Nanobody mutants against a bacterial SCP2 domain

The target is a bacterial SCP2 sterol-binding domain-containing protein. The site is a mostly helical, methionine-rich surface, and the binder is a 121-residue nanobody. Nothing here has been assayed: all structures and effects on binding are model predictions.

Target sequence: MRRSTTPMATQYHCTIADETIAVQLGKHEKPSITISMNESDYLDMINGKLNGQMAFMTGKLKIAGDMGLALKLQSLFKSRVGGTPATTVQQVIDGMAENFNKDASKGLNAIYQFDLA

Starting nanobody: QVQLVESGGGLVQAGGSLRLSCAASGRSFRILAGGWFRQAPGKEREFVAVVNWGDGPTDYAHSVKGRFTISRDNAKNTVYLQMNSLKPEDTAVYYCAVLVRYAGDRMALYWGQGTQVTVSS

Backbone model:
């Protein structure tokens, strides 16, 4: 039994500018906002099982930086309701460009850091 | 910009009840969620209860489930905490927290000043 195991934290960031998105693994030096969650809570939120405001208020979702960008995030991606639920963070990352709502991103210039445990 | 006014704290005997209120006032805001937190001496502040303003779902810390009830009055921008079957372990300063949305993309979390709840044996 691994006593000191820390699951590999998944870190990735989304750079949104000019109505485009670029998703990269790792930590950005100067993100506009950092969102921190357990991976299971993150997947529940992405799949619609956990409300984002409730997650924030209960401490399951932590925000550093511009809180208004967290609210904007809700409109930036198409809903997964009615589709195949994501079961891994990699599946979410792989689908982000396809699910990205360009119209909702007008005027947005921001870097979203996700730190998942 | 948003001011929270808490009331209802005090001294009560174990087994008793108290009702806390937290009224939010200000201009051109909408509440997204309301919650209560508490901090006992020498301990970190801990989550107690939360209510989503839109459809009304609630969640509670395990230690208070079945004894505490959070509610809200949308017309008065007020969140409540009904505390029943109080125990000495519930002694703490209770803080209201309100997550609000302003026009555009602005969102902010506001905290009350806290109200003391003391439960004697």
């Amino acid at each position: 039994m691994r006593r000191s195991t820390t699951p590999m934290a998944t870190q990735y960031h989304c750079t949104i500018a000019d109505e485009t998105i670029a998703v990269q693994l790792g930590k950005h030096e100067k993100p506009s906002i950092t969102i921190s969650m357990n991976e299971s809570d993150y997947l529940d939120m992405i799949n619609g099982k956990l409300n984002g405001q409730m997650a924030f208020m209960t401490g399951k979702l932590k925000i550093a930086g511009d809180m208004g960008l967290a609210l904007k995030l809700q409109s930036l991606f198409k809903s997964r309701v009615g589709g195949t639920p994501a079961t891994t963070v990699q599946q979410v990352i792989d689908g982000m460009a396809e699910n990205f709502n360009k119209d909702a991103s007008k005027g947005l210039n921001a870097i979203y850091q996700f730190d998942l445990a | 910009q948003v001011q929270l006014v808490e009331s209802g704290g005090g001294l009560v005997q174990a087994g008793g009840s108290l009702r806390l209120s937290c009224a939010a006032s200000g201009r051109s805001f909408r509440i997204l969620a309301g919650g209560w937190f508490r901090q006992a001496p020498g301990k970190e502040r801990e989550f107690v209860a939360v209510v989503n303003w839109g459809d009304g779902p609630t969640d509670y810390a395990h230690s208070v489930k079945g004894r505490f009830t959070i509610s809200r009055d949308n017309a008065k921008n007020t969140v409540y905490l009904q505390m029943n079957s109080l125990k000495p372990e519930d002694t703490a300063v209770y803080y209201c927290a309100v997550l609000v949305r302003y026009a555009g993309d602005r969102m902010a979390l506001y905290w009350g000043q806290g109200t003391q709840v003391t439960v004697s044996s």

Numbering runs sequentially along each chain and follows no antibody scheme. Mutations are always in the binder. Each mutant is made from, and compared with, the best design so far, called the template.

M107Q changes a CDR3 methionine that rests against target M67 and L71. In silico, affinity falls far below the template's. The mutant has no reliable pose, so its contacts cannot be read. Glutamine is close to methionine in length but ends in a polar amide, which is probably costly to bury against two hydrophobic side chains.

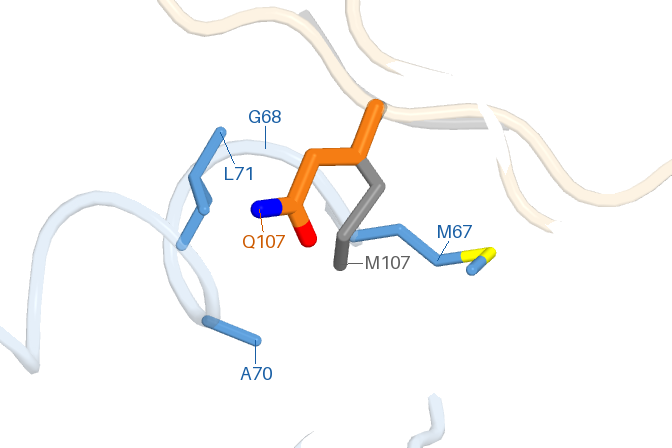
M107Q laid onto the earlier design's pose near target M67, G68, A70 and L71, with the old side chain gray, the new one orange and target residues blue. The close-ups each come from a single predicted structure, whose polar contacts are dashed; the text counts only contacts that most of the models share.

Next is A97V, at a CDR3 alanine that only grazes target M57. Predicted call: it sharply reduces binding. The model cannot settle on a complex. Two extra methyl groups are a small addition, so there may be very little spare room here.

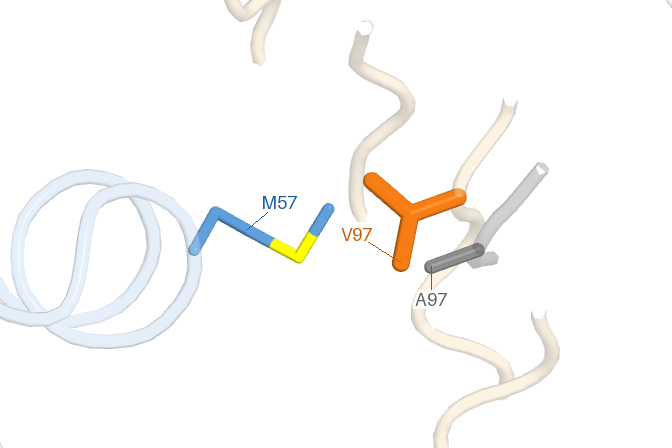
A97V beside target M57.

R106K swaps a CDR3 arginine that has only marginal contact with target L71. The mutant is predicted to be on par with the template, which stays. Lysine keeps both the positive charge and the faint contact, so the guanidinium group seems to add nothing special.

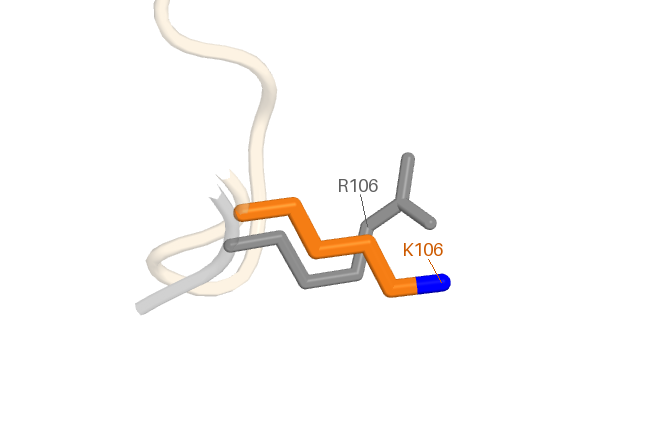
R106K, with no target residue close enough to be drawn.

M107F puts an aromatic ring in place of the methionine lying against target M67 and L71. The flag is a possible affinity loss in the model. Phenylalanine keeps both partners and adds target F56 and A70, yet the wider contact does not help. Taken with M107Q, this suggests the spot suits a side chain that is both nonpolar and flexible.

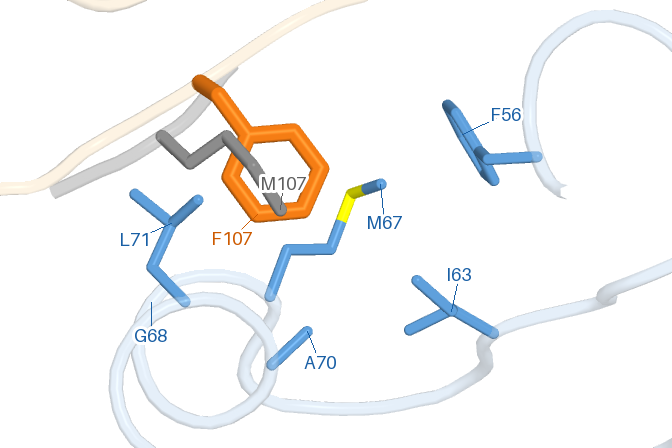
M107F among target F56, I63, M67, G68, A70 and L71.

L99I alters a CDR3 leucine that sits against target Q53, F56 and M57. Set against the template, its computed binding is far inferior. Isoleucine keeps F56 and M57 but loses Q53, and binder A33 and L109 both lose their packing against M57. Moving the branch closer to the backbone apparently disturbs the fit of a whole cluster.

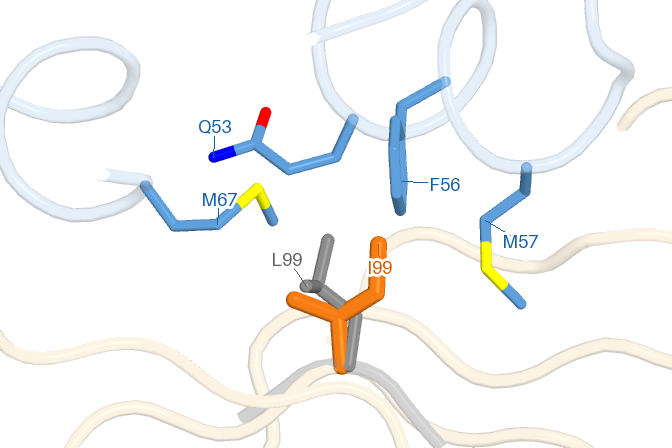
L99I with target Q53, F56, M57 and M67.

P57T replaces a CDR2 proline that brushes target M54. In silico, affinity improves, and this mutant becomes the template. Threonine touches M54 just as lightly, so the contacts do not explain the gain. Removing the proline ring may let the loop settle differently.

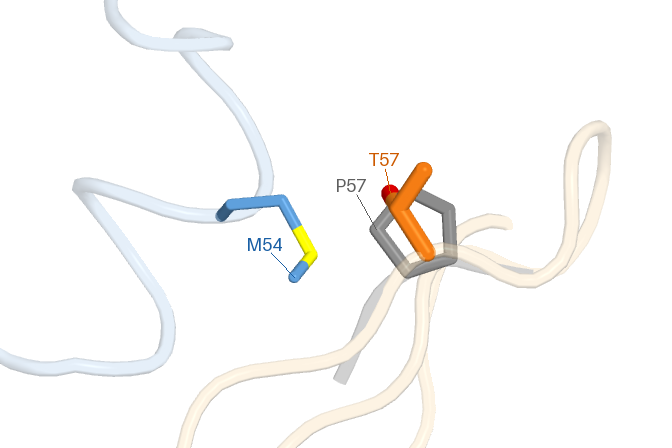
P57T near target M54.

V50Y enlarges a CDR2 valine that lies against target M54 and M57. Predicted call: binding is greatly reduced. Tyrosine keeps both methionines and hydrogen-bonds to target N51 and Q53, but the surrounding interface rearranges. Binder F47 moves from target T58 to M54, binder F37 picks up T58, and binder L32 loses Q53. Binder N52 gives up packing on M54 and gains a hydrogen bond to Q53. The ring probably forces a shifted pose that the new bonds cannot pay for.

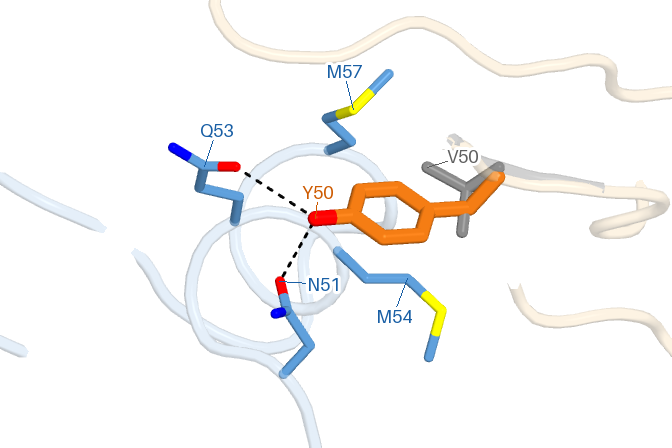
V50Y with target N51, Q53, M54 and M57, the old binder laid onto the new pose.

R101G removes a CDR3 side chain that leans on target L71. The model rates it a likely poorer binder than the template. Glycine makes no lasting contact with the target. The arginine's long carbon stem may help cover L71, and glycine may also loosen the loop.

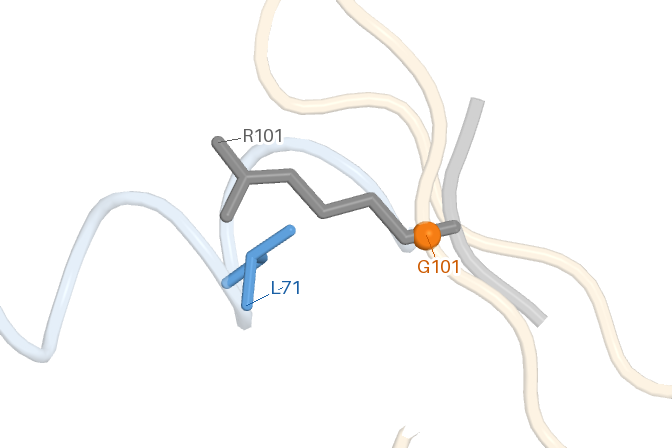
R101G near target L71.

T57G/D105G trims two residues: the CDR2 threonine that brushes target M54, and a CDR3 aspartate that skims target G68, L71 and K72. The prediction flags a possible drop in affinity. Binder G57 still brushes M54, while G105 retains only a trace of contact with L71. Extra flexibility in either loop could be responsible, and the two mutations cannot be separated.

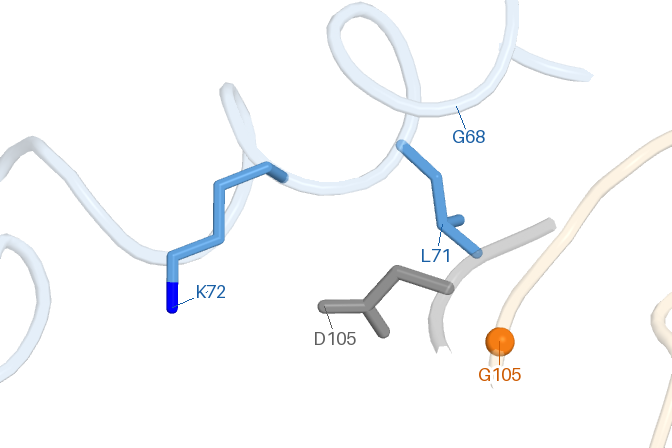
D105G, one of the two mutations, near target G68, L71 and K72.

V51R places a long, charged side chain at a CDR2 valine that is hardly in contact with target M54. Its modelled binding is inferior to the template's. Arginine engages M54 no further, although binder N52 gains a hydrogen bond to target Q53. The contacts leave the loss unexplained; perhaps the valine helps support the loop.

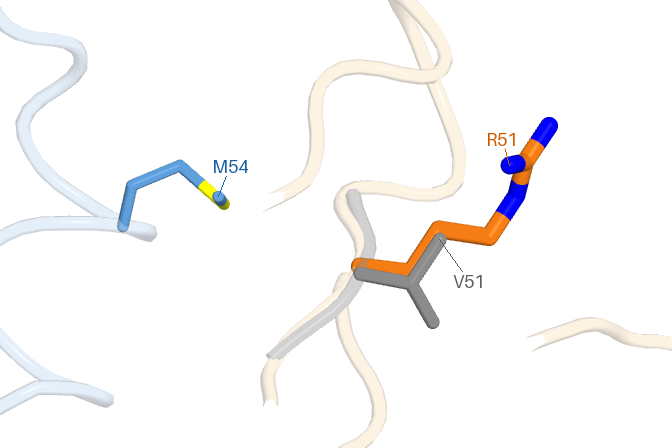
V51R near target M54.

D105L/L109I changes two CDR3 residues, the aspartate skimming target G68, L71 and K72 and a leucine that rests on target F56 and M57. In silico, affinity declines. Binder L105 now sits firmly against L71 and K72, but I109 holds only M57. Losing F56 may outweigh the new packing, though neither mutation is tested alone.

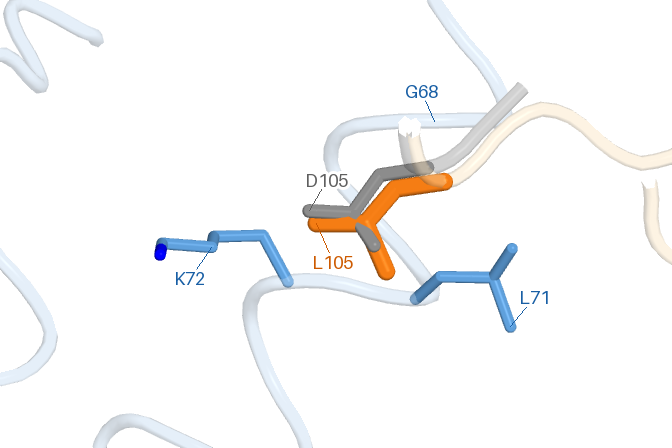
D105L, one of the two mutations, with target G68, L71 and K72.

A33V/G34A enlarges two CDR1 neighbours, an alanine that lies against target M57 and a glycine that only grazes it. Predicted call: binding is enhanced, and both mutations enter the template. Binder V33 reaches target Q53 and M54 as well as M57, while A34 remains marginal. Valine plausibly fills a gap and alanine may steady the backbone, but the credit belongs to the pair.

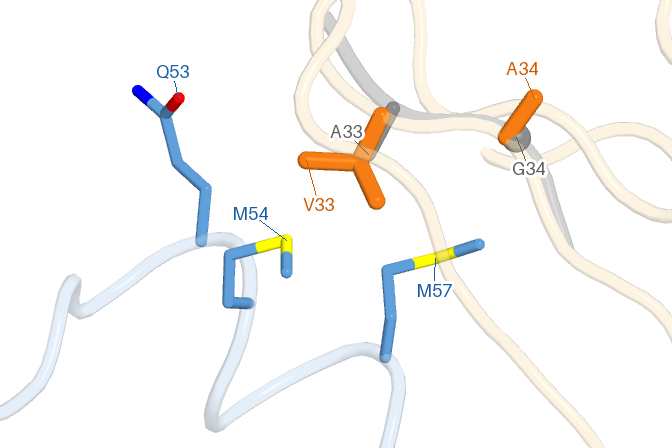
A33V and G34A with target Q53, M54 and M57.

G35L/N52D combines a mutation at a CDR1 glycine just within reach of target M57 with one at a CDR2 asparagine resting on target M54. The mutant is expected to bind far more poorly than the template. No dependable pose emerges. Leucine could crowd M57, or aspartate could bring an unwelcome charge against M54, and this mutant cannot tell the two apart.

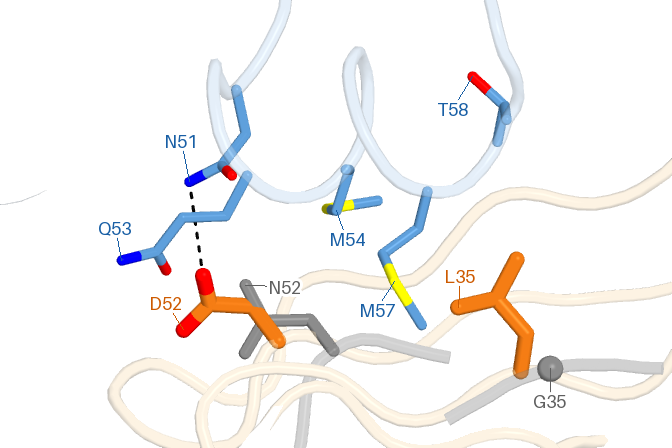
N52D and G35L with target N51, Q53, M54, M57 and T58.

V33Y enlarges the CDR1 valine that now meets target Q53, M54 and M57. The flag is a possible large loss of computed affinity. The model finds no convincing way to dock the mutant. A space that accepts alanine or valine is probably too tight for a tyrosine ring.

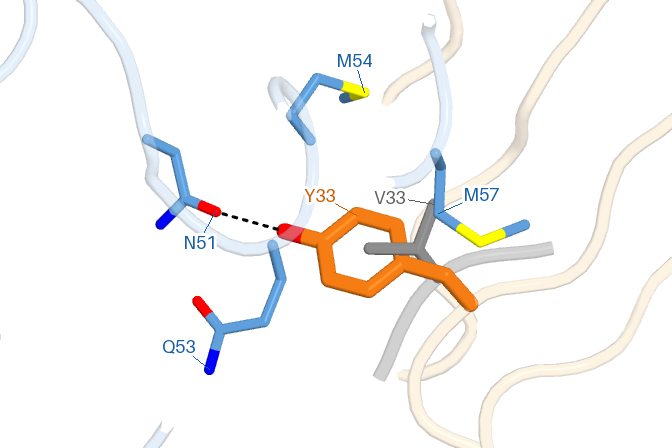
V33Y with target N51, Q53, M54 and M57.

V51A/A97L shrinks the CDR2 valine at the fringe of target M54 and enlarges the CDR3 alanine grazing target M57. Against the template, predicted binding is far inferior, and the pose is uncertain. Crowding at binder position 97 would agree with A97V, but V51A may contribute too.

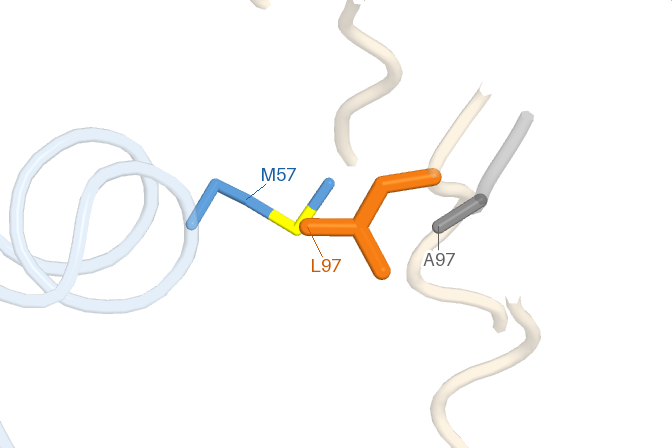
A97L, one of the two mutations, beside target M57.

G35S gives a small polar side chain to the CDR1 glycine just within reach of target M57. In silico, affinity drops steeply. Serine presses against M57 and hydrogen-bonds to its backbone, so the contacts alone look favorable and do not explain the result. This position may have no room for a side chain, which would also fit G35L/N52D.

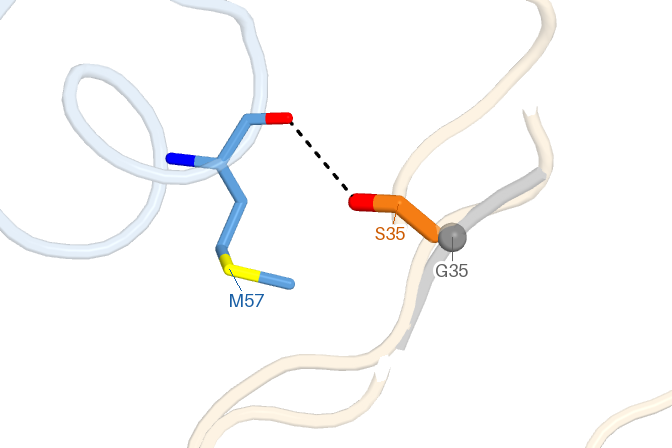
G35S beside target M57.

Today's mutant is D105W, at the CDR3 aspartate that skims target G68, L71 and K72. Predicted call: it enhances binding, and it becomes the template. Tryptophan lies against L71 and K72. Its broad ring can probably cover the leucine and the carbon stem of the lysine, which seems worth more than a negative charge near K72.

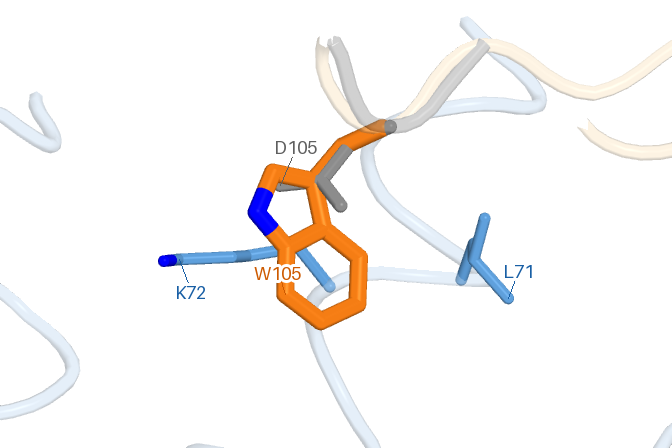
D105W with target L71 and K72.

W105M exchanges that tryptophan, resting on target L71 and K72, for a slim, flexible side chain. The model makes it a likely weaker binder than the template. Methionine reaches the same two residues, as leucine did in D105L/L109I. Reaching them is apparently only part of the benefit, and the area and rigidity of the ring may supply the rest.

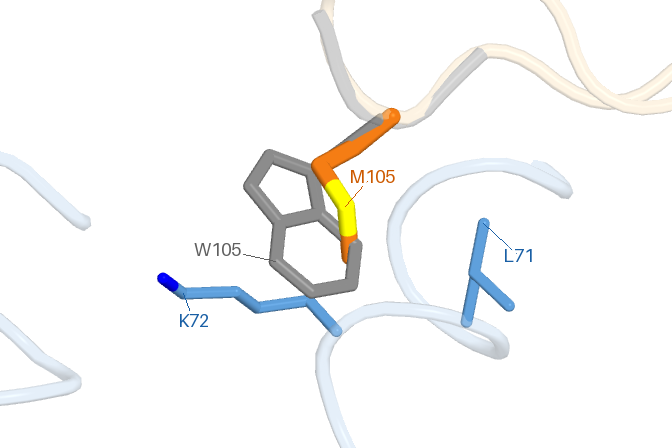
W105M with target L71 and K72.

A97G removes the methyl group from the CDR3 alanine grazing target M57. The prediction flags a possible no-op for affinity, so the template keeps alanine. Glycine has the same slight contact. With A97V and V51A/A97L, this suggests that the position mainly needs to stay small.

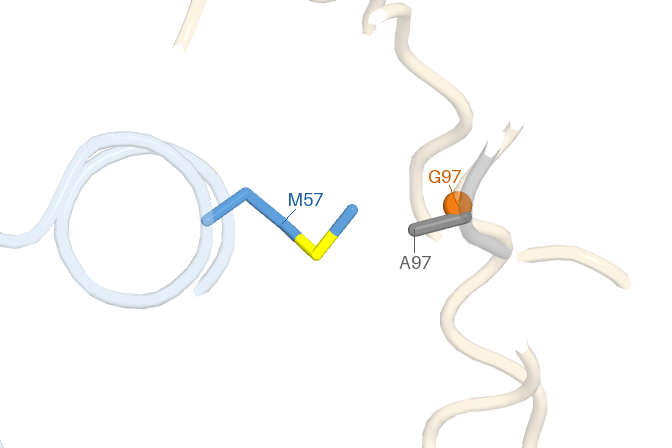
A97G beside target M57.

The best design overall carries A33V/G34A/P57T/D105W. It is predicted to bind far better than the starting nanobody, and its interface is modelled with confidence.

Final nanobody: QVQLVESGGGLVQAGGSLRLSCAASGRSFRILVAGWFRQAPGKEREFVAVVNWGDGTTDYAHSVKGRFTISRDNAKNTVYLQMNSLKPEDTAVYYCAVLVRYAGWRMALYWGQGTQVTVSS

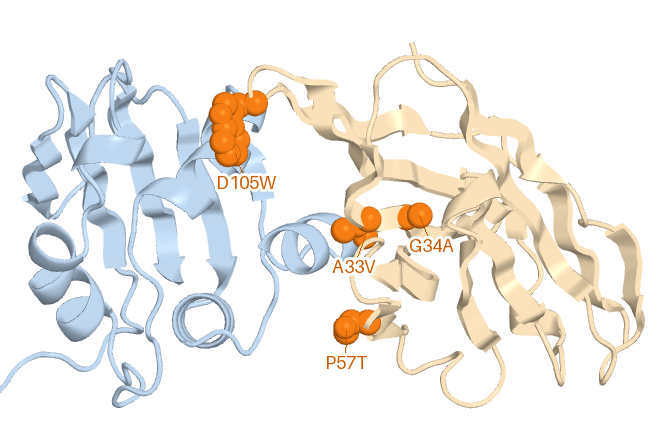
The whole final complex, with the target pale blue, the binder pale orange and side chains that differ from the start shown as orange spheres.

The predictions favor closely fitted, mostly nonpolar side chains over two patches of this target. The first is Q53, M54, F56, M57 and T58. Here the binder does best with leucine at 99, valine at 50, and valine at 33 paired with alanine at 34. Leucine at 109 covers F56 and M57 and is worth keeping, although it was only changed within a pair. Binder L32, F37, F47 and N52 complete this patch. Nearby, the models prefer glycine at binder 35, alanine or glycine at 97, valine over arginine at 51, and threonine over proline at 57.

The second patch is target M67, L71 and K72. For this the predictions favor a flexible methionine at binder 107, a broad tryptophan at 105, and arginine over glycine at 101, while 106 accepts arginine or lysine.

They disfavor tyrosine at binder 33 or 50, added bulk at 35 or 97, isoleucine at 99, and glutamine or phenylalanine at 107. Extra contacts are a poor guide by themselves: M107F, V50Y and G35S all add packing or hydrogen bonds, and all are predicted to weaken binding.